Minibinder designs against an Actinomycetes SRPBCC family protein

The target is an SRPBCC family protein from Actinomycetes, possibly a single domain of it.

Target sequence: MFLPRPLIRLAVGAAAGYLLAVRPWHLRWGATDSEVHEDLPGDDIVPLPQLQATRAVTVNAPPAAVWPWVVWLTGHPRPGARPGTAGPTPPDPAQPPRDLKAGDVMDGGGYVVERVEAPYSLVLADRGADATTSCSVVLRDTGGGTRLILRTRTRGEPTVRGAAHVAMMDVGDFVAMRRQLLTIKARAESAG

Starting binder sequence: SYGVAEIMLALLAVTVKRVPKKAAEEAVDVFEEKWPMFIPDDDEEAKKLVKKELKELKEYVKNN

Computed backbone of the complex, before any changes:
Amino acid sequence: MFLPRPLIRLAVGAAAGYLLAVRPWHLRWGATDSEVHEDLPGDDIVPLPQLQATRAVTVNAPPAAVWPWVVWLTGHPRPGARPGTAGPTPPDPAQPPRDLKAGDVMDGGGYVVERVEAPYSLVLADRGADATTSCSVVLRDTGGGTRLILRTRTRGEPTVRGAAHVAMMDVGDFVAMRRQLLTIKARAESAG
Amino acid sequence: SYGVAEIMLALLAVTVKRVPKKAAEEAVDVFEEKWPMFIPDDDEEAKKLVKKELKELKEYVKNN
């Protein structure tokens, strides 16, 4: 049995406990109270979520400029989306982004496009054996920019596997989702 | 990233020591199947950490 650093494991356990204690704040990172409480397209896919996160950023670019970057990320695995490393070329304003339509399957094979209303909303769903997750991406025009809102809703099957899936989403999805939002923000603002 | 891997592994380790063996096996199986969804493919240090610790946890569950 390998136990080289008991103090390291205790410290990591305490950090995990702390992060779980601030979980409600995590789940609302960057979002206003009104954004958290309003109905979004796609909420009906998971009507009784065990985990809901509503996260948002302000992008200093109009929705039409932000939208190609939202579409571009659909060509990357959700965790660790790496613009320019394994996916398509960055959006070119002279060439329109890929048109998404209902039924399209994202890279990675789990998420399917349920609805799309460019450049304002994209709804994805991953209906796996262990859990169903919806992902709603909403762009709201603020006159001088965009509120980019990302909501996930997850419900696991009533099994150990479902519970484990939801727990991994709870811990791991925040860092990945925050990176995605900040990447879209940075890229859209740089192109303007 | 690496921090996410550490937190997930710590939670898994605590879980496998507190639940019946069958549930521990299932939790480890889910983690083994799904961890790539949360760890960037280019984060070699995080991937090394997960592979090392997962092997140890699988052996722990098998032997206890």

All structures and binding outcomes here are computed, not measured.

Design 1. The binder's first helix takes tyrosine in place of Val4 and tryptophan in place of Met8. Val4 rests on target Val175, and Met8 on target Met168 and Val171. Predicted binding is far weaker than for the starting design, which remains the working design. No reliable pose emerges, perhaps because two large rings crowd the target helix.

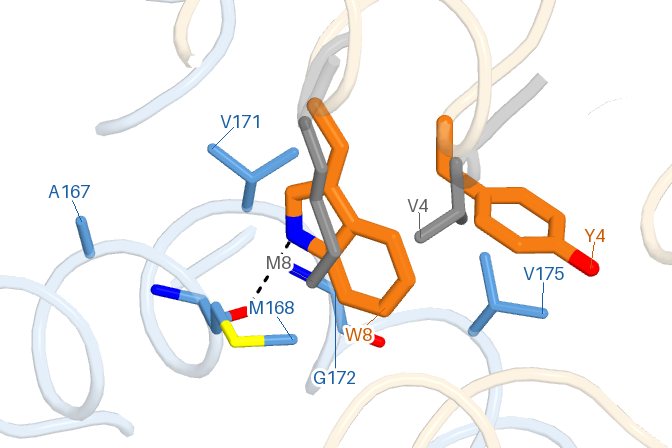
Tyr4 and Trp8 near target Met168, Val171 and Val175, with old side chains gray, new ones orange and target residues blue. Throughout, dashed lines are the polar contacts of just the one model drawn; a bond that most other predictions lack is treated as absent in the text.

Design 2. Asparagine goes in place of Asp42, a binder loop residue with no lasting target contact. Predicted binding is essentially unchanged, and the edit is not kept. Asn42 only grazes target Arg179, so the charge here seems to matter little.

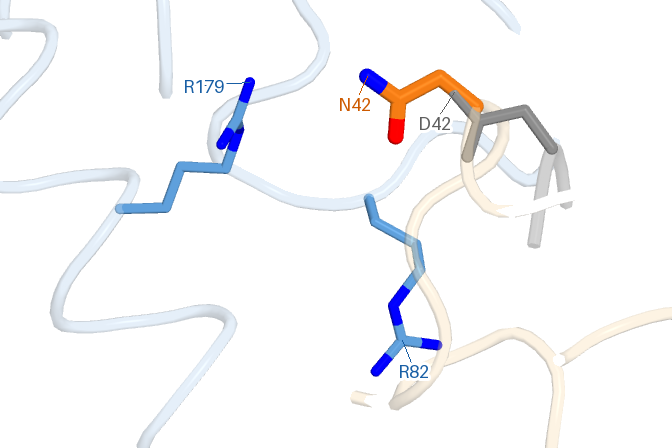
Asparagine in place of Asp42, with target Arg82 and Arg179.

Design 3. The edits are leucine in place of Phe38, in the second helix, and phenylalanine in place of Lys52, in the third. Phe38 lies against target Met168, Met169 and Gly172, while Lys52 is off the interface. The pair is strongly disfavored by the calculation and dropped. The binder shifts, and Leu38 reaches target Asp173 but loses Met169, while Phe52 makes no contact. A flat ring may cover the surface around the glycine better, though either edit could be responsible.

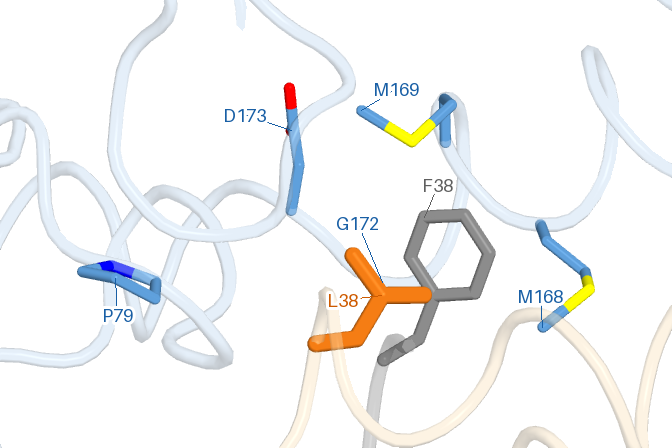
Leucine in place of Phe38, with target Met168, Met169, Gly172 and Asp173.

Design 4. This design has alanine in place of Glu6, serine in place of Ala10 and valine in place of Phe31. In the first helix, Glu6 has no target partner and Ala10 touches target Val12; in the second, Phe31 meets target Met168. It scores level with the working design and is set aside. Ser10 loses its contact, Val31 still reaches Met168, and binder Met37 gains a backbone hydrogen bond to target Gly80. Small gains and losses may cancel.

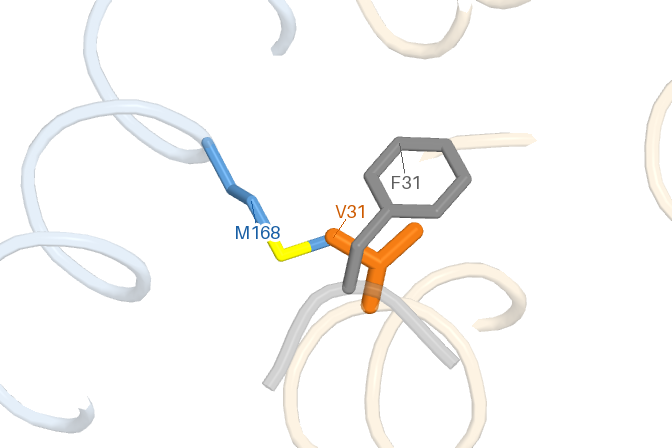
Valine in place of Phe31, with target Met168.

Design 5. The first helix receives leucine in place of Val4, which touches target Val175, and arginine in place of Lys17, which has no steady contact. Predicted binding is stronger, and this becomes the working design. In a shifted pose, Leu4 spans target Val171, Gly172 and Val175, and Arg17 brushes target Met1. Binder Leu11 takes over Val171 from Ile7 and Met8, while Met8 gains target Gly172 and Phe38 gains target Asp173. Either longer side chain could account for the gain.

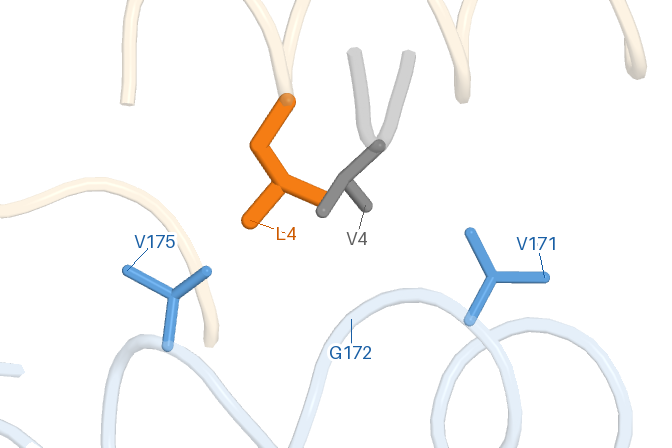
Leucine in place of Val4, with target Val171, Gly172 and Val175.

Design 6. The edits are phenylalanine in place of Met8, leucine in place of Glu26 and tyrosine in place of Pro36. Met8 lies on target Met168 and Gly172; in the second helix, Glu26 meets target Val160 and Pro36 skims target Pro83. The set is computed to be very unfavorable and is discarded. The complex has no dependable pose. As in design 1, a rigid ring may fit poorly where flexible methionine sits, but the edits cannot be separated.

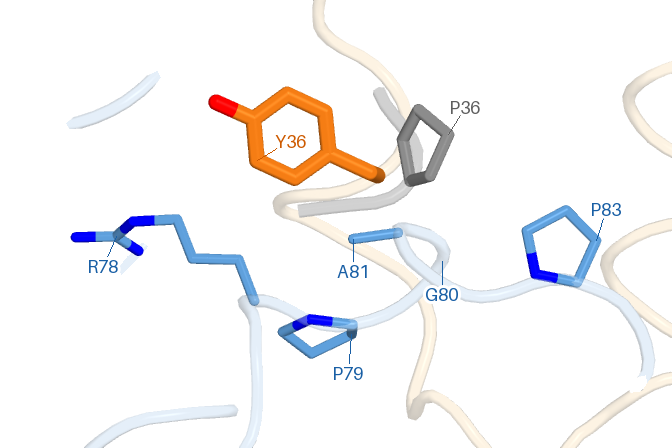
Tyrosine in place of Pro36, with target Arg78 to Ala81 and Pro83.

Design 7. Isoleucine goes in place of Ala27, a second-helix residue that only just reaches target Val160. This edit is predicted to boost binding and joins the working design. Ile27 sits against target Val160 and Ala164, probably filling a nonpolar gap that alanine leaves open. As the pose adjusts, binder Val30 gains target His165 and Met168, and Glu26 gains target Arg161. The gain comes despite binder Lys34 losing its salt bridge to target Asp130 and hydrogen bond to His165.

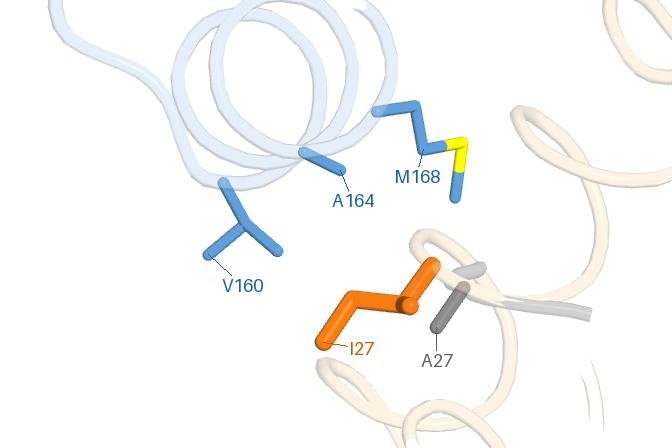
Isoleucine in place of Ala27, with target Val160, Ala164 and Met168.

Design 8. The second helix takes aspartate in place of Glu26 and tyrosine in place of Val30. Glu26 touches target Val160 and Arg161, and Val30 touches target Arg161, Ala164, His165 and Met168. The result scores below the working design and is dropped. Tyr30 adds a hydrogen bond to His165, but Asp26 loses Arg161, and binder Met8, Ile27 and Lys34 each lose some packing. The bulky ring may push the binder out of a closer fit.

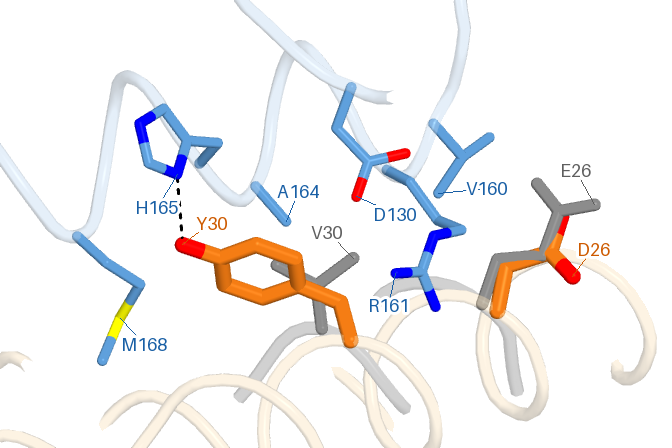
Tyr30 and Asp26, with target Val160, Arg161, Ala164, His165 and Met168.

Design 9. Isoleucine goes in place of Leu57, in the third helix and clear of the target. The calculation shows no real preference, so the working design stands. Ile57 also makes no contact, and the small shift in contacts elsewhere appears to balance out.

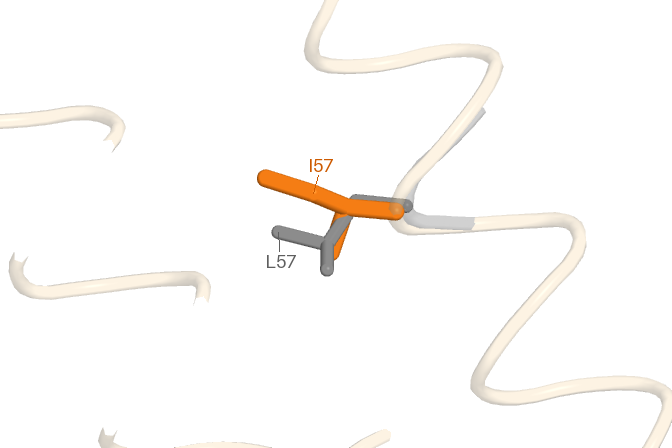
Isoleucine in place of Leu57, with the old binder laid onto the new pose and no target residue close enough to draw.

Design 10. The edits are serine in place of Leu4, arginine in place of Phe38 and asparagine in place of Pro40. Leu4 covers target Gly172 and Val175, Phe38 covers target Met168, Met169, Gly172 and Asp173, and Pro40, in the binder's loop, leans on target Arg179. Together they are predicted to diminish binding sharply, and none is kept. No trustworthy pose is found, plausibly because polar groups now face a largely nonpolar patch.

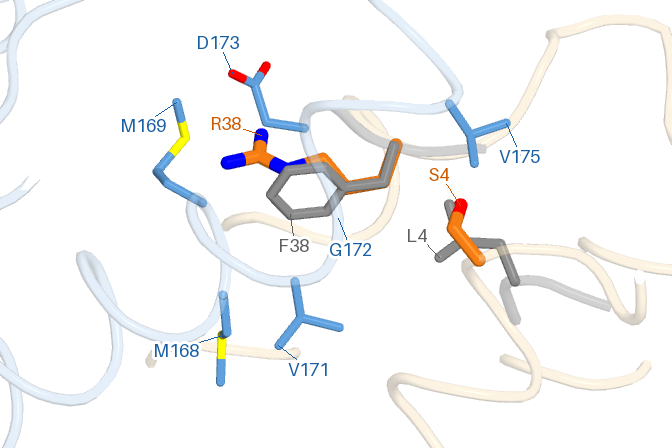
Arg38 and Ser4 laid onto the earlier pose, with target Met168, Met169, Gly172 and Val175.

Design 11. Lysine goes in place of Glu44, a third-helix residue without a target partner. Predicted binding stays about the same, and the edit is left out. The pose moves, restoring the polar bonds of binder Lys34 at the cost of some second-helix packing. Lys44 stays off the target, which may be why the charge reversal matters little.

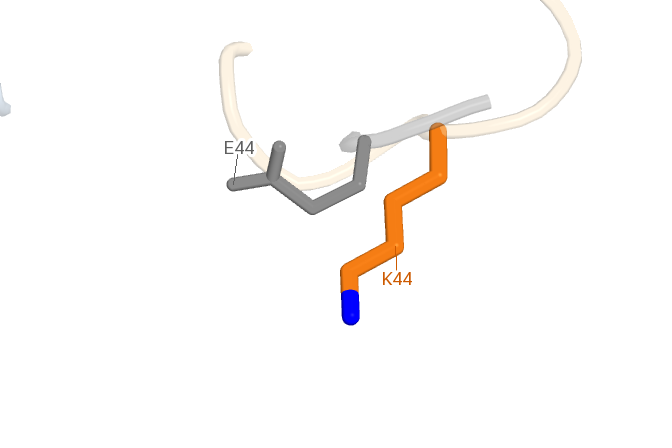
Lysine in place of Glu44, with no target residue close enough to draw.

Design 12. This design has leucine in place of Ile27, which touches target Val160 and Ala164, and aspartate in place of Pro40, which touches target Arg179. Predicted binding is weaker, and both edits are dropped. Asp40 forms a salt bridge with Arg179, but Leu27 loses Ala164 and binder Val30 loses target His165 and Met168. Isoleucine's branching near the backbone may fit better, or losing proline may loosen the loop.

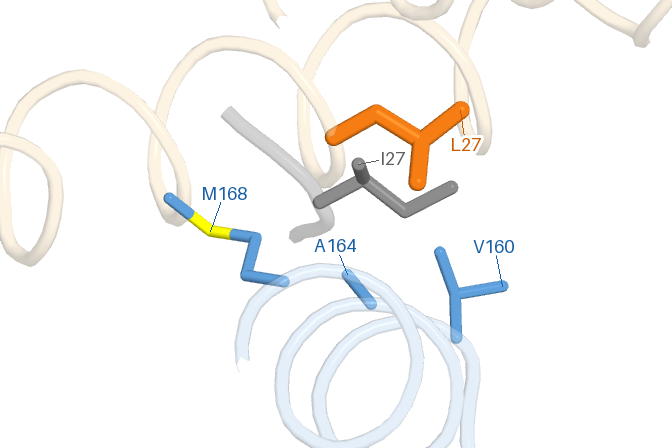
Leucine in place of Ile27, with target Val160, Ala164 and Met168.

Design 13. Leucine goes in place of Phe31, which rests on target Met168. The edit is computed to be highly unfavorable and is not kept. Leu31 hardly reaches Met168, and the first helix slides, with binder Leu4 and Met8 leaving target Gly172. Valine retains the Met168 contact in design 4, so the likely issue is side-chain shape and how it seats the helices, more than size.

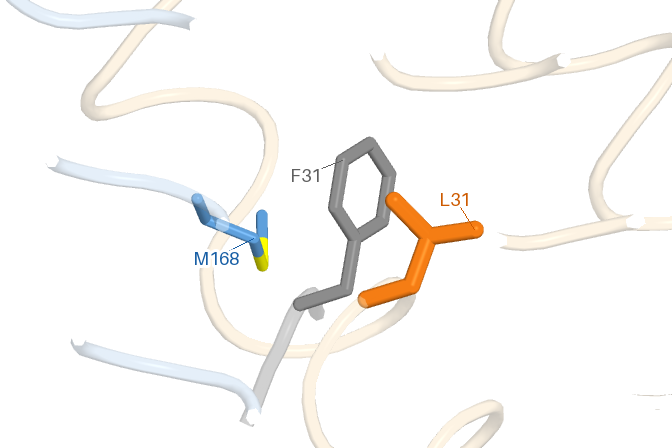
Leucine in place of Phe31, with target Met168.

Design 14. Valine returns in place of Leu4, which lies on target Gly172 and Val175. The design scores about even with the working design, which keeps leucine. Val4 touches only Val175, so the extra reach seems dispensable at this stage. Arg17 may therefore have contributed in design 5.

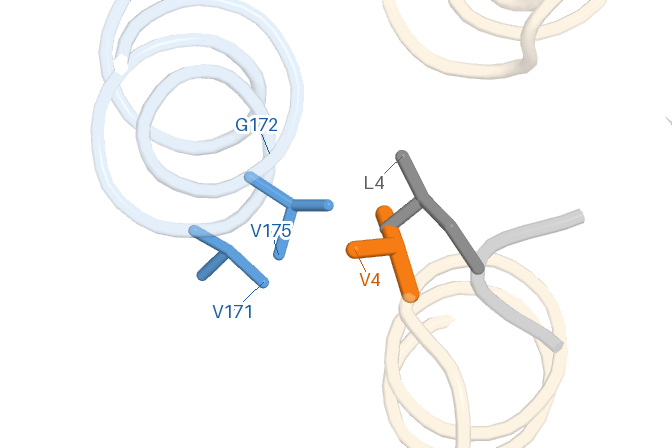
Valine in place of Leu4, with target Val171, Gly172 and Val175.

Design 15. Each binder helix takes one edit: leucine in place of Arg18, methionine in place of Pro36 and isoleucine in place of Leu57. None of the old residues holds a steady target contact. The combination is favored by the calculation and becomes the working design. The new residues make no steady contact either. In the shifted pose, binder Lys34 regains its bonds to target Asp130 and His165, but design 11 does the same without benefit, so contacts do not explain the gain. Removing a proline might steady the second helix.

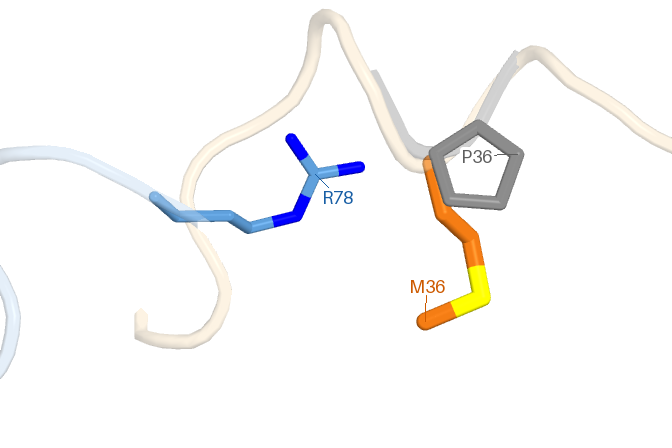
Methionine in place of Pro36, with target Arg78.

Design 16. The edits are lysine in place of Arg17, proline in place of Met36 and glutamate in place of Asp41. Arg17 lies against target Met1, Met36 has no partner, and Asp41, in the binder's loop, forms a salt bridge with target Arg78. The set is predicted to diminish binding and is dropped. Lys17 loses Met1, Pro36 makes no contact, and Glu41 gives up the salt bridge, only grazing target Gly80, Ala81 and Arg82. Either lost contact, or the restored proline, could be the cause.

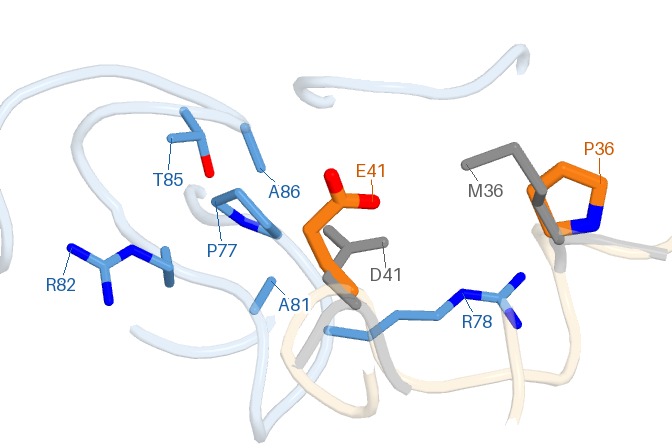
Glu41 and Pro36, with target Arg78, Ala81 and Arg82.

Design 17. The second helix takes tryptophan in place of Glu26, glutamine in place of Asp29 and tyrosine in place of Phe38. Glu26 touches target Val160, Asp29 brushes target Arg161, and Phe38 covers target Met168, Met169, Gly172 and Asp173. This design scores far below the working design and is discarded. The binder finds no convincing pose. A buried hydroxyl at position 38 or excess bulk at 26 might be responsible.

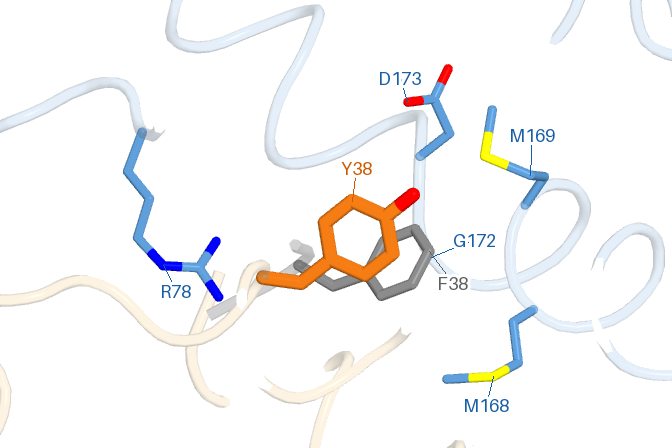
Tyrosine in place of Phe38, laid onto the earlier pose, with target Met168, Met169, Gly172 and Asp173.

Design 15 is the best overall, with a confidently modelled interface and far stronger predicted binding than the start. It carries Leu4, Arg17, Leu18, Ile27, Met36 and Ile57.

Final binder sequence: SYGLAEIMLALLAVTVRLVPKKAAEEIVDVFEEKWMMFIPDDDEEAKKLVKKELKEIKEYVKNN

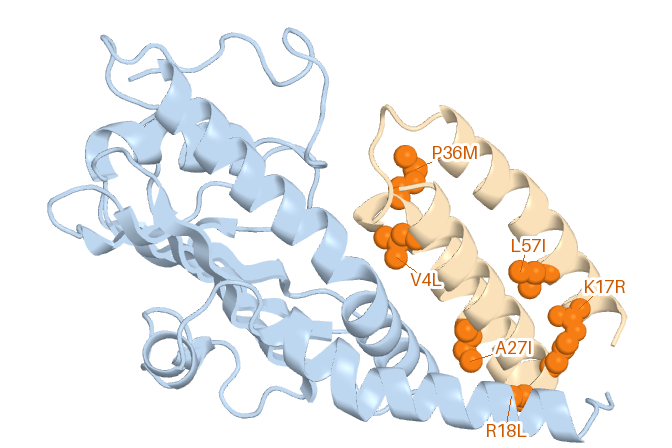
The final complex, with the target pale blue, the binder pale orange and side chains that differ from the start as orange spheres.

The predictions favor a binder that covers the target's helical surface from Val160 to Val175 with closely fitting nonpolar side chains. On the first helix, that means leucine or valine at position 4 for target Val175, methionine at 8 for Met168 and Gly172, and leucine at 11 for Val171. On the second, it means isoleucine at 27 for target Val160 and Ala164, compact valine at 30, and phenylalanine at 31 and 38 around Met168. Isoleucine at 27 is the only gain traced to a single edit.

At the edges, the favored design pairs binder Glu33 with target Arg161, Lys34 with target Asp130 and His165, and Asp41 with target Arg78, and rests Arg17 on target Met1. In these models, a new salt bridge or hydrogen bond does not ensure a gain when packing is lost.

The calculations argue most directly against leucine at 31. They also disfavor designs with aromatic rings at 4, 8, 26 or 30, serine at 4, or leucine, arginine or tyrosine at 38, though each of these appears only alongside other edits.